Scientist: The target is a bacterial glutaredoxin, and the binder is an antibody Fv.

Target: MSNQVTVFSTDTCPYCTMMKSFLEQNDVSYTEVNVQHDQAAANRLVQATGQMGVPQTNINGEWVLGFDPSRVTELLKA

Starting design: VH: QVKLQQSGAEFVKAGASVKLSCKTSGYSISNLNMHWVKQSPGQGLEWIGEINLILDRINYNQKFKGKATLTVDKSSSTAYMHLNSLTSEDSAVYYCTSRYFPDFSWGQGTTVTVSS VL: DIELTQSPLSLPVSLGDQASISCTSSQSPVDENEVPQLHWYLQKPGQSPKLLIYTVSNRYSGVPDRFSGSGSGTDFTLKISRVEAADLGIYFCSQRLDNLRTFGGGTKLEIK

The two are predicted to dock like this:
């Protein structure tokens, strides 16, 4: 099964780098949305999750706040 | 850096089975997504499948379903590929390969030669 | 299944030449996350294949900038601006779509 995965990030974000590396080493494709360069996306993110910090990752419609590889793994296995 | 050490050459008769190994070092095999690739005479490459213990994911190329079985032994940090019902078309070099960011590693290959 | 067709099958060059290798896919390799899953590997003589370019145009770590990848739709190209002896070997394009990975037939870069 394919997974729709979107990682919301900024230019300087160590935990965003860690999330992307985790996905890549597990051969999980993802779309990256850099909210530093896309104010509309930043606003939509805050409206969706109530939080401004990154990373935030959407997996098949479910949100993961921060760097949480265990939660990401749960959602990818669902 | 992940290092992948594959088992030695196999010389087997048609109809037999073989179990190829790929031992990992540098990182836990439980954290790797292990792929297997066949290189046929004439240099063609075919993806056989992948196994990932984190995601409980085993995927096979449909061509190799029933031919290949992928497993991992965590205690020995070794990935295995079992090939059954061998024919001359299975004679090839078989590679394991894995990525652990930022590294991308391939084993040295195992040559399987099937005689009639 | 996606078929990848490479051209030429053999590319004889002199050192210092520019080389260009084509990979045509039977359908677009853009995946469910809008990622173009088209990659290039180099297999040097006596060695296993190694990643060179990922996602059309991104050089893997340690790959010199004389290597460049480009393309869109179903047509993709790897270029080497100045061939060195270390660049000789067989180049493969590959893709992954629908949990299936396939490879092109290979292009052997060799000395005239």
């Amino acid at each position: 099964m394919s997974n729709q995965v979107t990682v919301f990030s900024t230019d300087t974000c160590p935990y965003c780098t860690m999330m992307k590396s985790f996905l890549e080493q597990n051969d999980v494709s993802y779309t990256e949305v850099n909210v530093q360069h896309d104010q509309a996306a930043a606003n939509r993110l805050v409206q969706a999750t109530g939080q401004m910090g990154v990373p935030q990752t959407n997996i098949n419609g479910e949100w993961v706040l921060g760097f949480d590889p265990s939660r990401v793994t749960e959602l990818l296995k669902a | 850096q992940v290092k992948l050490q594959q088992s030695g050459a196999e010389f087997v008769k048609a109809g037999a089975s073989v179990k190829l190994s790929c031992k990992t070092s540098g990182y836990s095999i439980s954290n790797l997504n292990m792929h297997w690739v066949k290189q046929s005479p004439g240099q063609g490459l075919e993806w056989i499948g992948e196994i990932n213990l984190i995601l409980d994911r085993i995927n096979y190329n449909q061509k190799f379903k029933g031919k290949a079985t992928l497993t991992v032994d965590k205690s020995s940090s070794t990935a295995y590929m079992h090939l059954n019902s061998l024919t001359s078309e299975d004679s090839a070099v078989y590679y394991c390969t894995s990525r652990y960011f930022p590294d991308f590693s391939w084993g040295q290959g195992t040559t399987v030669t099937v005689s009639s | 299944d996606i078929e990848l067709t490479q051209s030429p099958l053999s590319l004889p060059v002199s050192l210092g030449d520019q080389a260009s290798i084509s990979c045509t896919s039977s359908q677009s390799p853009v995946d469910e996350n809008e990622v173009p899953q088209l990659h290039w590997y180099l297999q040097k003589p006596g060695q296993s294949p190694k990643l060179l370019i990922y996602t059309v145009s991104n050089r893997y770590s340690g790959v010199p900038d004389r290597f460049s990848g480009s393309g869109s739709g179903t047509d993709f190209t790897l270029k080497i601006s100045r061939v060195e002896a270390a660049d000789l070997g067989i180049y493969f394009c590959s893709q992954r779509l629908d949990n299936l990975r396939t490879f092109g037939g290979g292009t052997k870069l060799e000395i005239k």

Where does the antibody sit?

Colleague: Mainly on the target's stretch from Ser21 to Thr31, where a helix runs into a loop, and on Thr73, Leu76 and Lys77 in another helix. Numbering is sequential along each chain, with antibody residues marked heavy or light. All structures and binding effects here are computed predictions, not laboratory measurements.

Scientist: What does heavy F101Y with light E34F do?

Colleague: The mutant ranks higher, so both mutations stay. In CDR-H3, heavy Tyr101 still lies against target Ser21 and adds a backbone hydrogen bond to Gln25. In CDR-L1, light Phe34 reaches target Ser29, where glutamate had no lasting contact. Either could explain the gain.

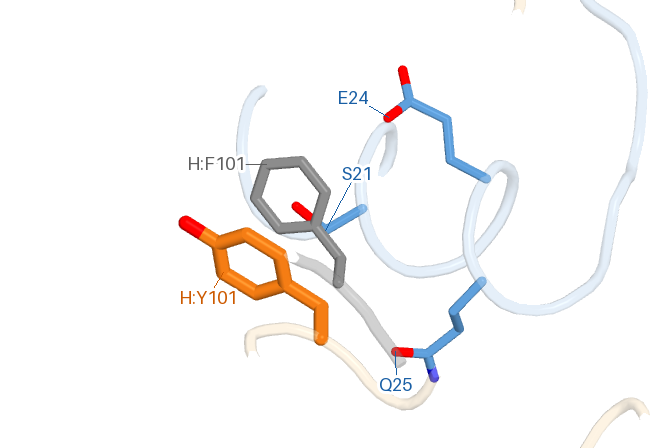
Heavy F101Y beside target Ser21, Glu24 and Gln25, with the old side chain gray, the new one orange and target residues blue. Dashes in these pictures mark polar contacts in a single prediction; the text follows the consensus of the predictions, so the two can differ.

Scientist: And heavy L55D/R99H/Y100Q?

Colleague: It ranks far lower, with no reliable placement on the target. Previously, heavy Leu55 in CDR-H2 touched target Thr73 and Leu76, while in CDR-H3 heavy Arg99 formed a salt bridge with Glu24 and heavy Tyr100 met Gln25. Losing both a hydrophobic contact and a charge pair is a plausible cause.

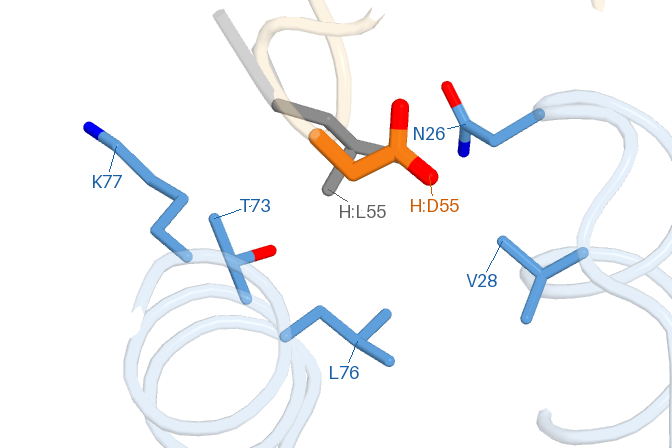
Heavy L55D, laid onto the earlier design's pose, near target Thr73, Leu76 and Lys77.

Scientist: How about heavy D56W with light Q37Y?

Colleague: Predicted binding is much weaker. Heavy Trp56 in CDR-H2 touches target Lys77 but cannot keep aspartate's salt bridge. Light Tyr37 in CDR-L1 retains the hydrogen bond to the target's Val28 backbone and spreads over Glu24, Asp27 and Tyr30. Light Val35 and light Thr55 lose contacts, so the added bulk may displace its neighbors.

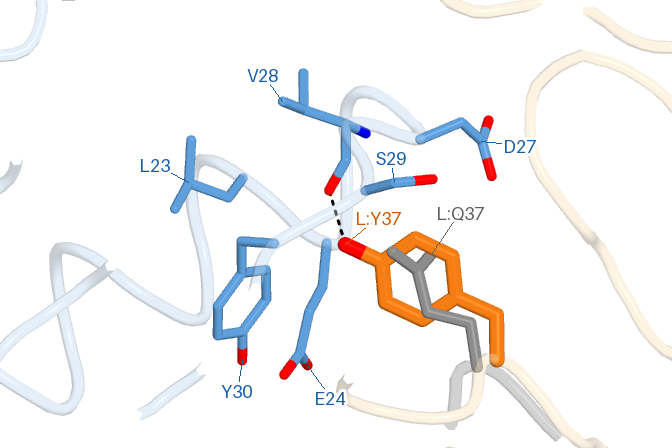
Light Q37Y among target Glu24, Asp27, Val28 and Tyr30.

Scientist: What happens with heavy I54L?

Colleague: It ranks higher and becomes the best design so far. This CDR-H2 residue keeps its contact with target Thr73 and now also reaches Phe22. Leucine branches farther from the backbone than isoleucine, which probably fits this spot better.

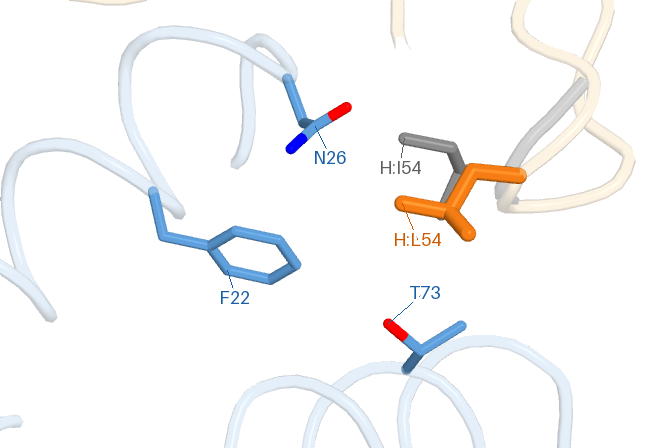
Heavy I54L near target Phe22, Asn26 and Thr73.

Scientist: And heavy P102F with light V30P/L97S?

Colleague: Predicted binding is stronger, and all three carry forward. Heavy Phe102 in CDR-H3 covers target Thr17, Met18 and Ser21, where proline had no stable contact. Heavy Tyr101 also gains Met18, and heavy Arg99 hydrogen-bonds to Ser21. Neither light position engages the target before or after, so the new ring is the likeliest contributor, though no mutant isolates it.

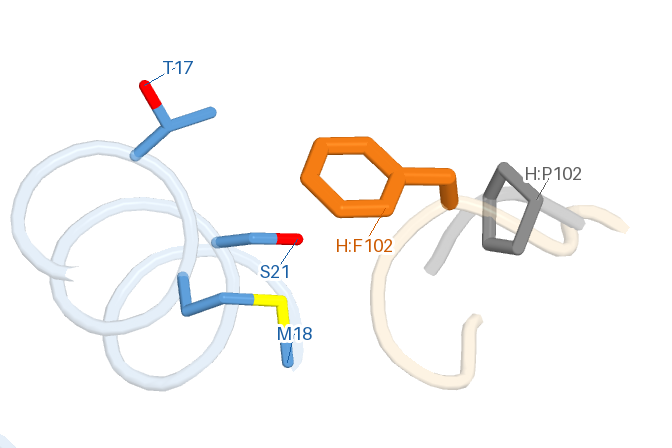
Heavy P102F with target Thr17, Met18 and Ser21.

Scientist: What about light N99T?

Colleague: The ranking is about the same, so it is not kept. This CDR-L3 asparagine only grazes target Met1, and threonine makes no persistent contact, suggesting little is at stake.

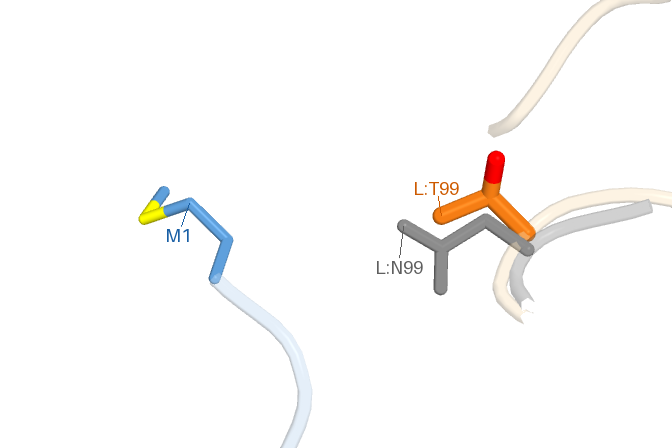
Light N99T near target Met1.

Scientist: How does heavy L55K/R57Q/Y100K fare?

Colleague: It ranks far lower. Heavy Lys55 hydrogen-bonds to the target's Asn26 backbone but gives up leucine's packing against Asn26, Thr73 and Leu76, and heavy Leu54 loses Thr73 too. Heavy Gln57 drops arginine's bond to the Asn26 backbone, while heavy position 100 still only brushes Gln25. Charge at heavy 55 is a reasonable suspect, although it never appears alone.

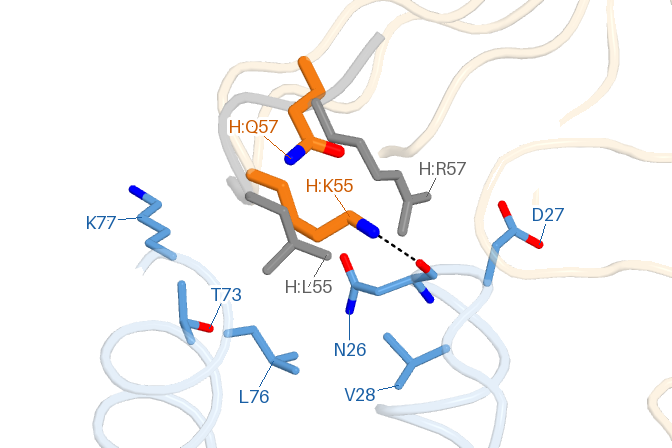
Heavy L55K/R57Q beside target Asn26, Asp27, Thr73 and Leu76.

Scientist: And heavy Y101L?

Colleague: Predicted binding is essentially unchanged, and tyrosine stays. Leucine loses target Met18 and Phe67 but keeps the contacts with Ser21 and Phe22 and the backbone hydrogen bonds to Ser21 and Gln25. An aromatic ring seems optional here.

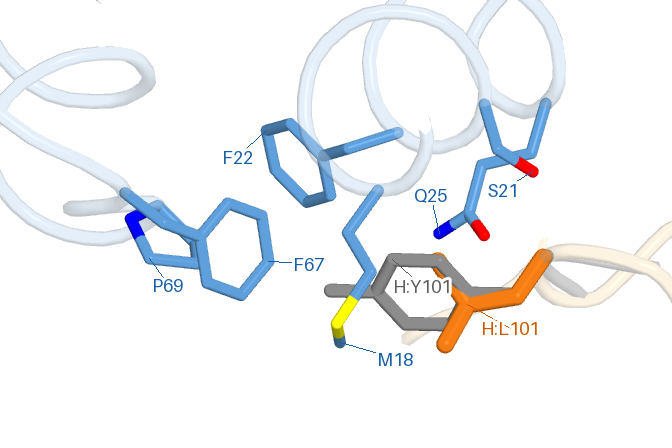
Heavy Y101L among target Met18, Ser21, Phe22, Gln25 and Phe67.

Scientist: What does light R101Y do?

Colleague: It ranks about level and is set aside. Tyrosine at this CDR-L3 position scarcely reaches target Asp27, and the salt bridges from both light Arg101 and light Arg96 disappear. The contacts do not explain why that costs so little.

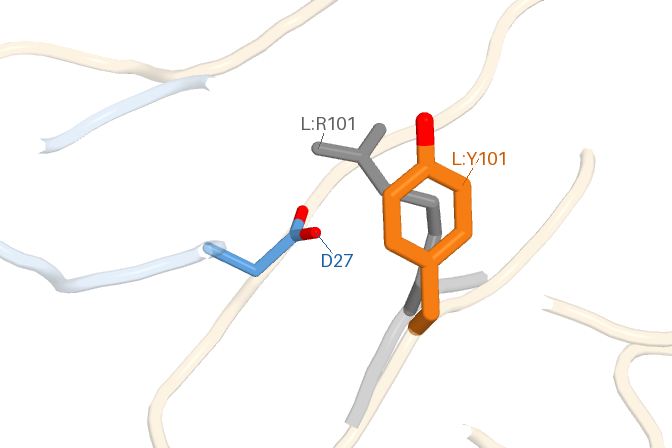
Light R101Y beside target Asp27.

Scientist: How about heavy R57L?

Colleague: The rank hardly moves, so arginine remains. Leucine loses this CDR-H2 residue's hydrogen bond to the target's Asn26 backbone and adds nothing. That bond looks dispensable, which strengthens the suspicion about heavy Lys55 in the earlier triple mutant.

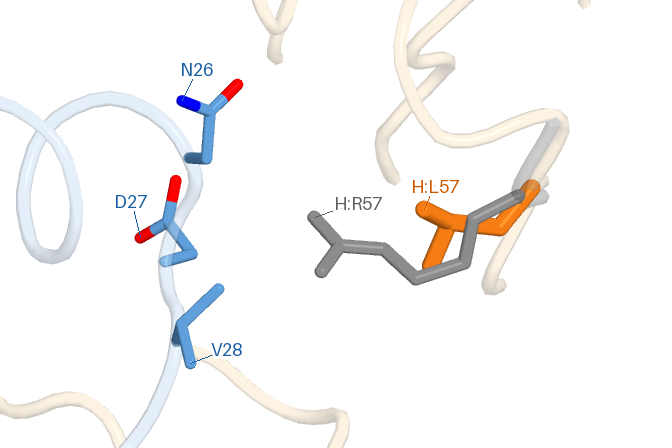
Heavy R57L near target Asn26, Asp27 and Val28.

Scientist: And heavy N33T?

Colleague: Predicted binding is similar, and the mutation is not adopted. In CDR-H1, threonine preserves asparagine's hydrogen bond to target Asp27, shifts its packing from Asn26 to Asp27 and bonds to the Gln25 backbone. Either small polar side chain apparently serves.

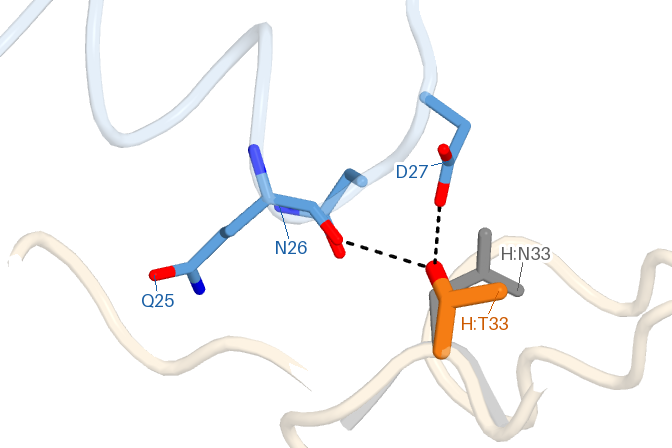
Heavy N33T with target Gln25, Asn26 and Asp27.

Scientist: What happens with heavy L54T?

Colleague: It ranks about the same, leaving leucine in place. Threonine keeps target Thr73 but loses Phe22, while heavy Asp56 regains a salt bridge to Lys77 that had lapsed. That may compensate, but reaching Phe22 is evidently not the whole explanation for this position's preferences.

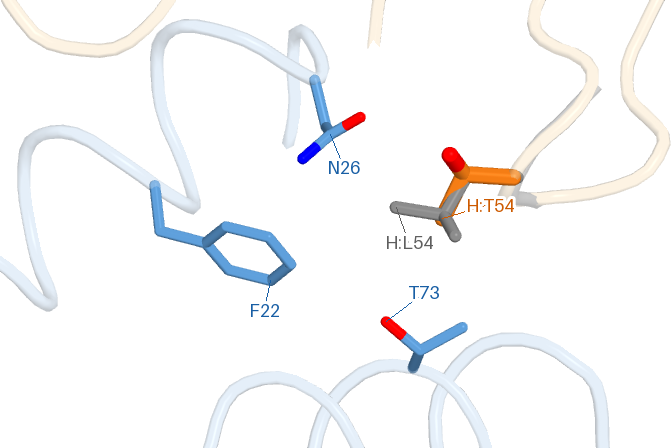
Heavy L54T near target Phe22, Asn26 and Thr73.

Scientist: What about light D31N?

Colleague: There is no real change in rank, so aspartate stays. Both side chains at this CDR-L1 position just skim target Thr31, and the charge seems unimportant.

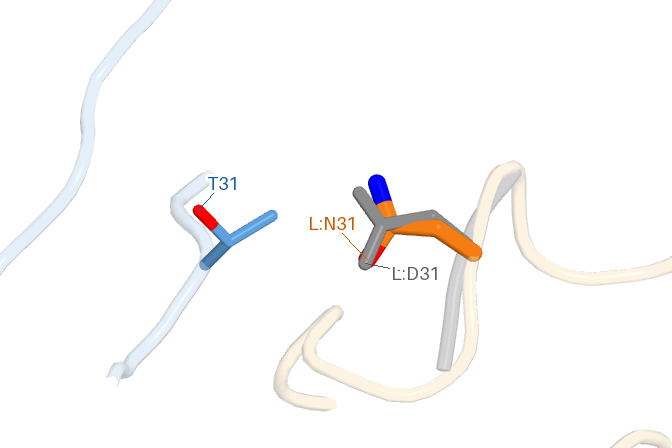
Light D31N beside target Thr31.

Scientist: And heavy N33F/Y101F with light N99D?

Colleague: That mutant ranks lower. Heavy Phe33 rests against target Gln25, Asn26 and Asp27 but loses the hydrogen bond to Asp27. Heavy Phe101 keeps tyrosine's contacts, and light Asp99 loses only a faint touch on Met1. The likeliest cost is a nonpolar ring replacing a hydrogen-bond donor beside a carboxylate.

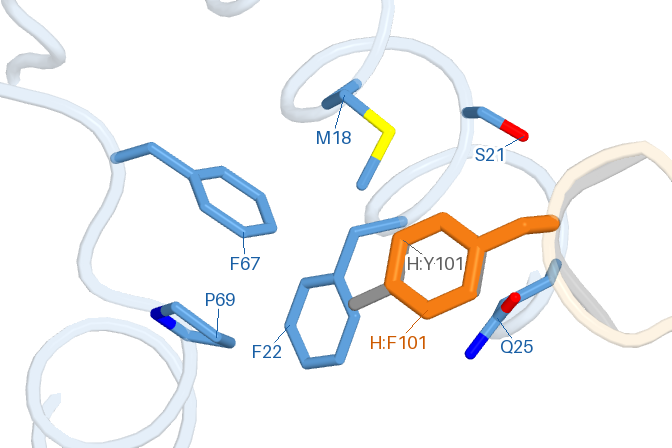
Heavy Y101F among target Met18, Ser21, Phe22 and Phe67.

Scientist: How does heavy R99Q with light V35T/T55K fare?

Colleague: Predicted binding is weaker. Heavy Gln99 loses the salt bridge to target Glu24 and the hydrogen bond to Ser21. Light Thr35 in CDR-L1 loses valine's backbone pairing with target Tyr30 and its packing against Tyr30 and Glu32. Light Lys55 in CDR-L2 trades a hydrogen bond to Glu24 for a salt bridge, but sits near the target's positive Lys20. Heavy Asn33 and heavy His35 also lose their bonds to Asp27, so several causes are possible.

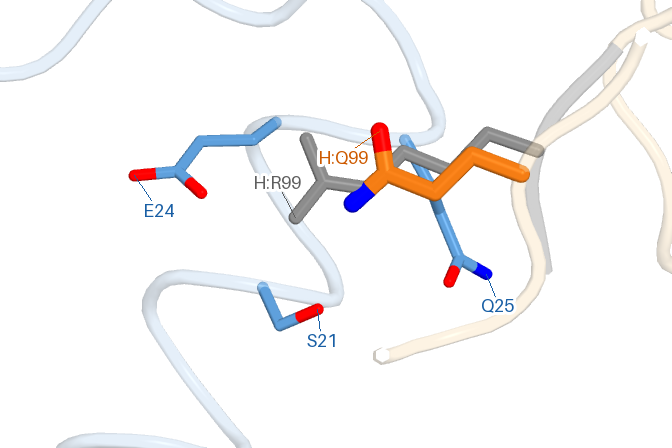
Heavy R99Q with target Ser21, Glu24 and Gln25.

Scientist: What does heavy Y100L/Y101H do?

Colleague: It ranks lower. Heavy Leu100 is as marginal at target Gln25 as tyrosine. Heavy His101 hydrogen-bonds to Gln25 but no longer covers Met18, Ser21, Phe22 or Phe67, and heavy Phe102 loses Thr17 and Met18. Since leucine is tolerated at heavy 101, histidine may be too polar for this patch.

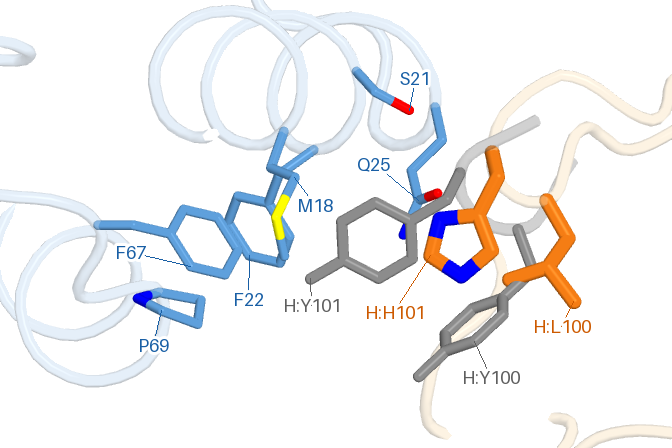
Heavy Y100L/Y101H near target Met18, Ser21, Phe22 and Gln25.

Scientist: And heavy Y100F?

Colleague: Predicted binding holds about steady, and tyrosine is retained. Either ring only grazes target Gln25, so the hydroxyl appears to contribute little.

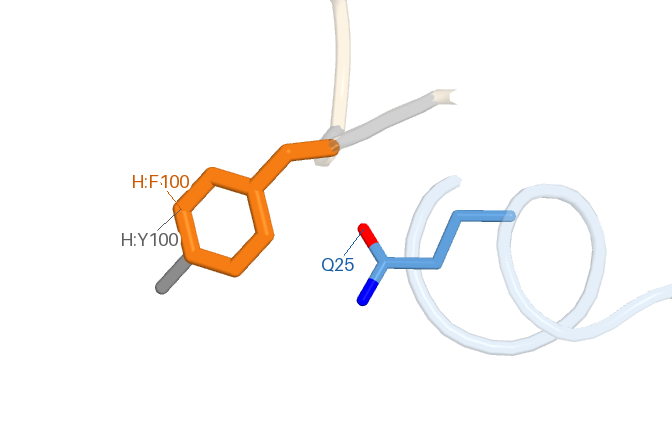
Heavy Y100F beside target Gln25.

Scientist: Which design is best overall?

Colleague: The one carrying heavy I54L/F101Y/P102F and light V30P/E34F/L97S. It ranks far higher than the start, and its interface is predicted with confidence.

Final design: VH: QVKLQQSGAEFVKAGASVKLSCKTSGYSISNLNMHWVKQSPGQGLEWIGEINLLLDRINYNQKFKGKATLTVDKSSSTAYMHLNSLTSEDSAVYYCTSRYYFDFSWGQGTTVTVSS VL: DIELTQSPLSLPVSLGDQASISCTSSQSPPDENFVPQLHWYLQKPGQSPKLLIYTVSNRYSGVPDRFSGSGSGTDFTLKISRVEAADLGIYFCSQRSDNLRTFGGGTKLEIK

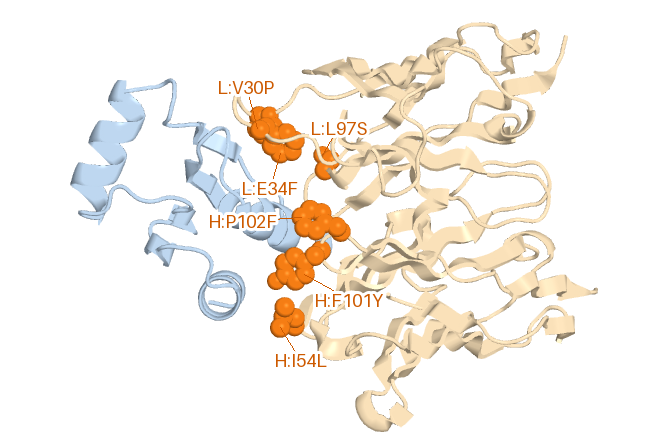
The final complex, with the target pale blue, the binder pale orange and side chains that differ from the start as orange spheres.

Scientist: So what does this target want from a binder?

Colleague: The predictions favor hydrophobic cover for its helices. That means phenylalanine at heavy 102 over target Thr17, Met18 and Ser21, tyrosine or leucine at heavy 101 against Ser21 and Phe22, and leucine at heavy 55 on Thr73 and Leu76. Heavy 54 prefers leucine to isoleucine and also accepts threonine.

The target's acidic residues appear to want polar partners: heavy Arg99 and light Thr55 for Glu24, and heavy His35 plus a small donor at heavy 33 for Asp27. Light Val35 and light Gln37 hold the target loop's backbone at Tyr30 and Val28. Heavy 57 and 100 and light 31, 99 and 101 each tolerate the single substitution tried.

What to avoid is less certain, because it comes from combined mutations. The predictions disfavor charge at heavy 55, losing arginine at heavy 99, histidine at heavy 101, and large rings in place of the polar side chains at heavy 33, heavy 56 or light 37, even when a ring touches more of the target.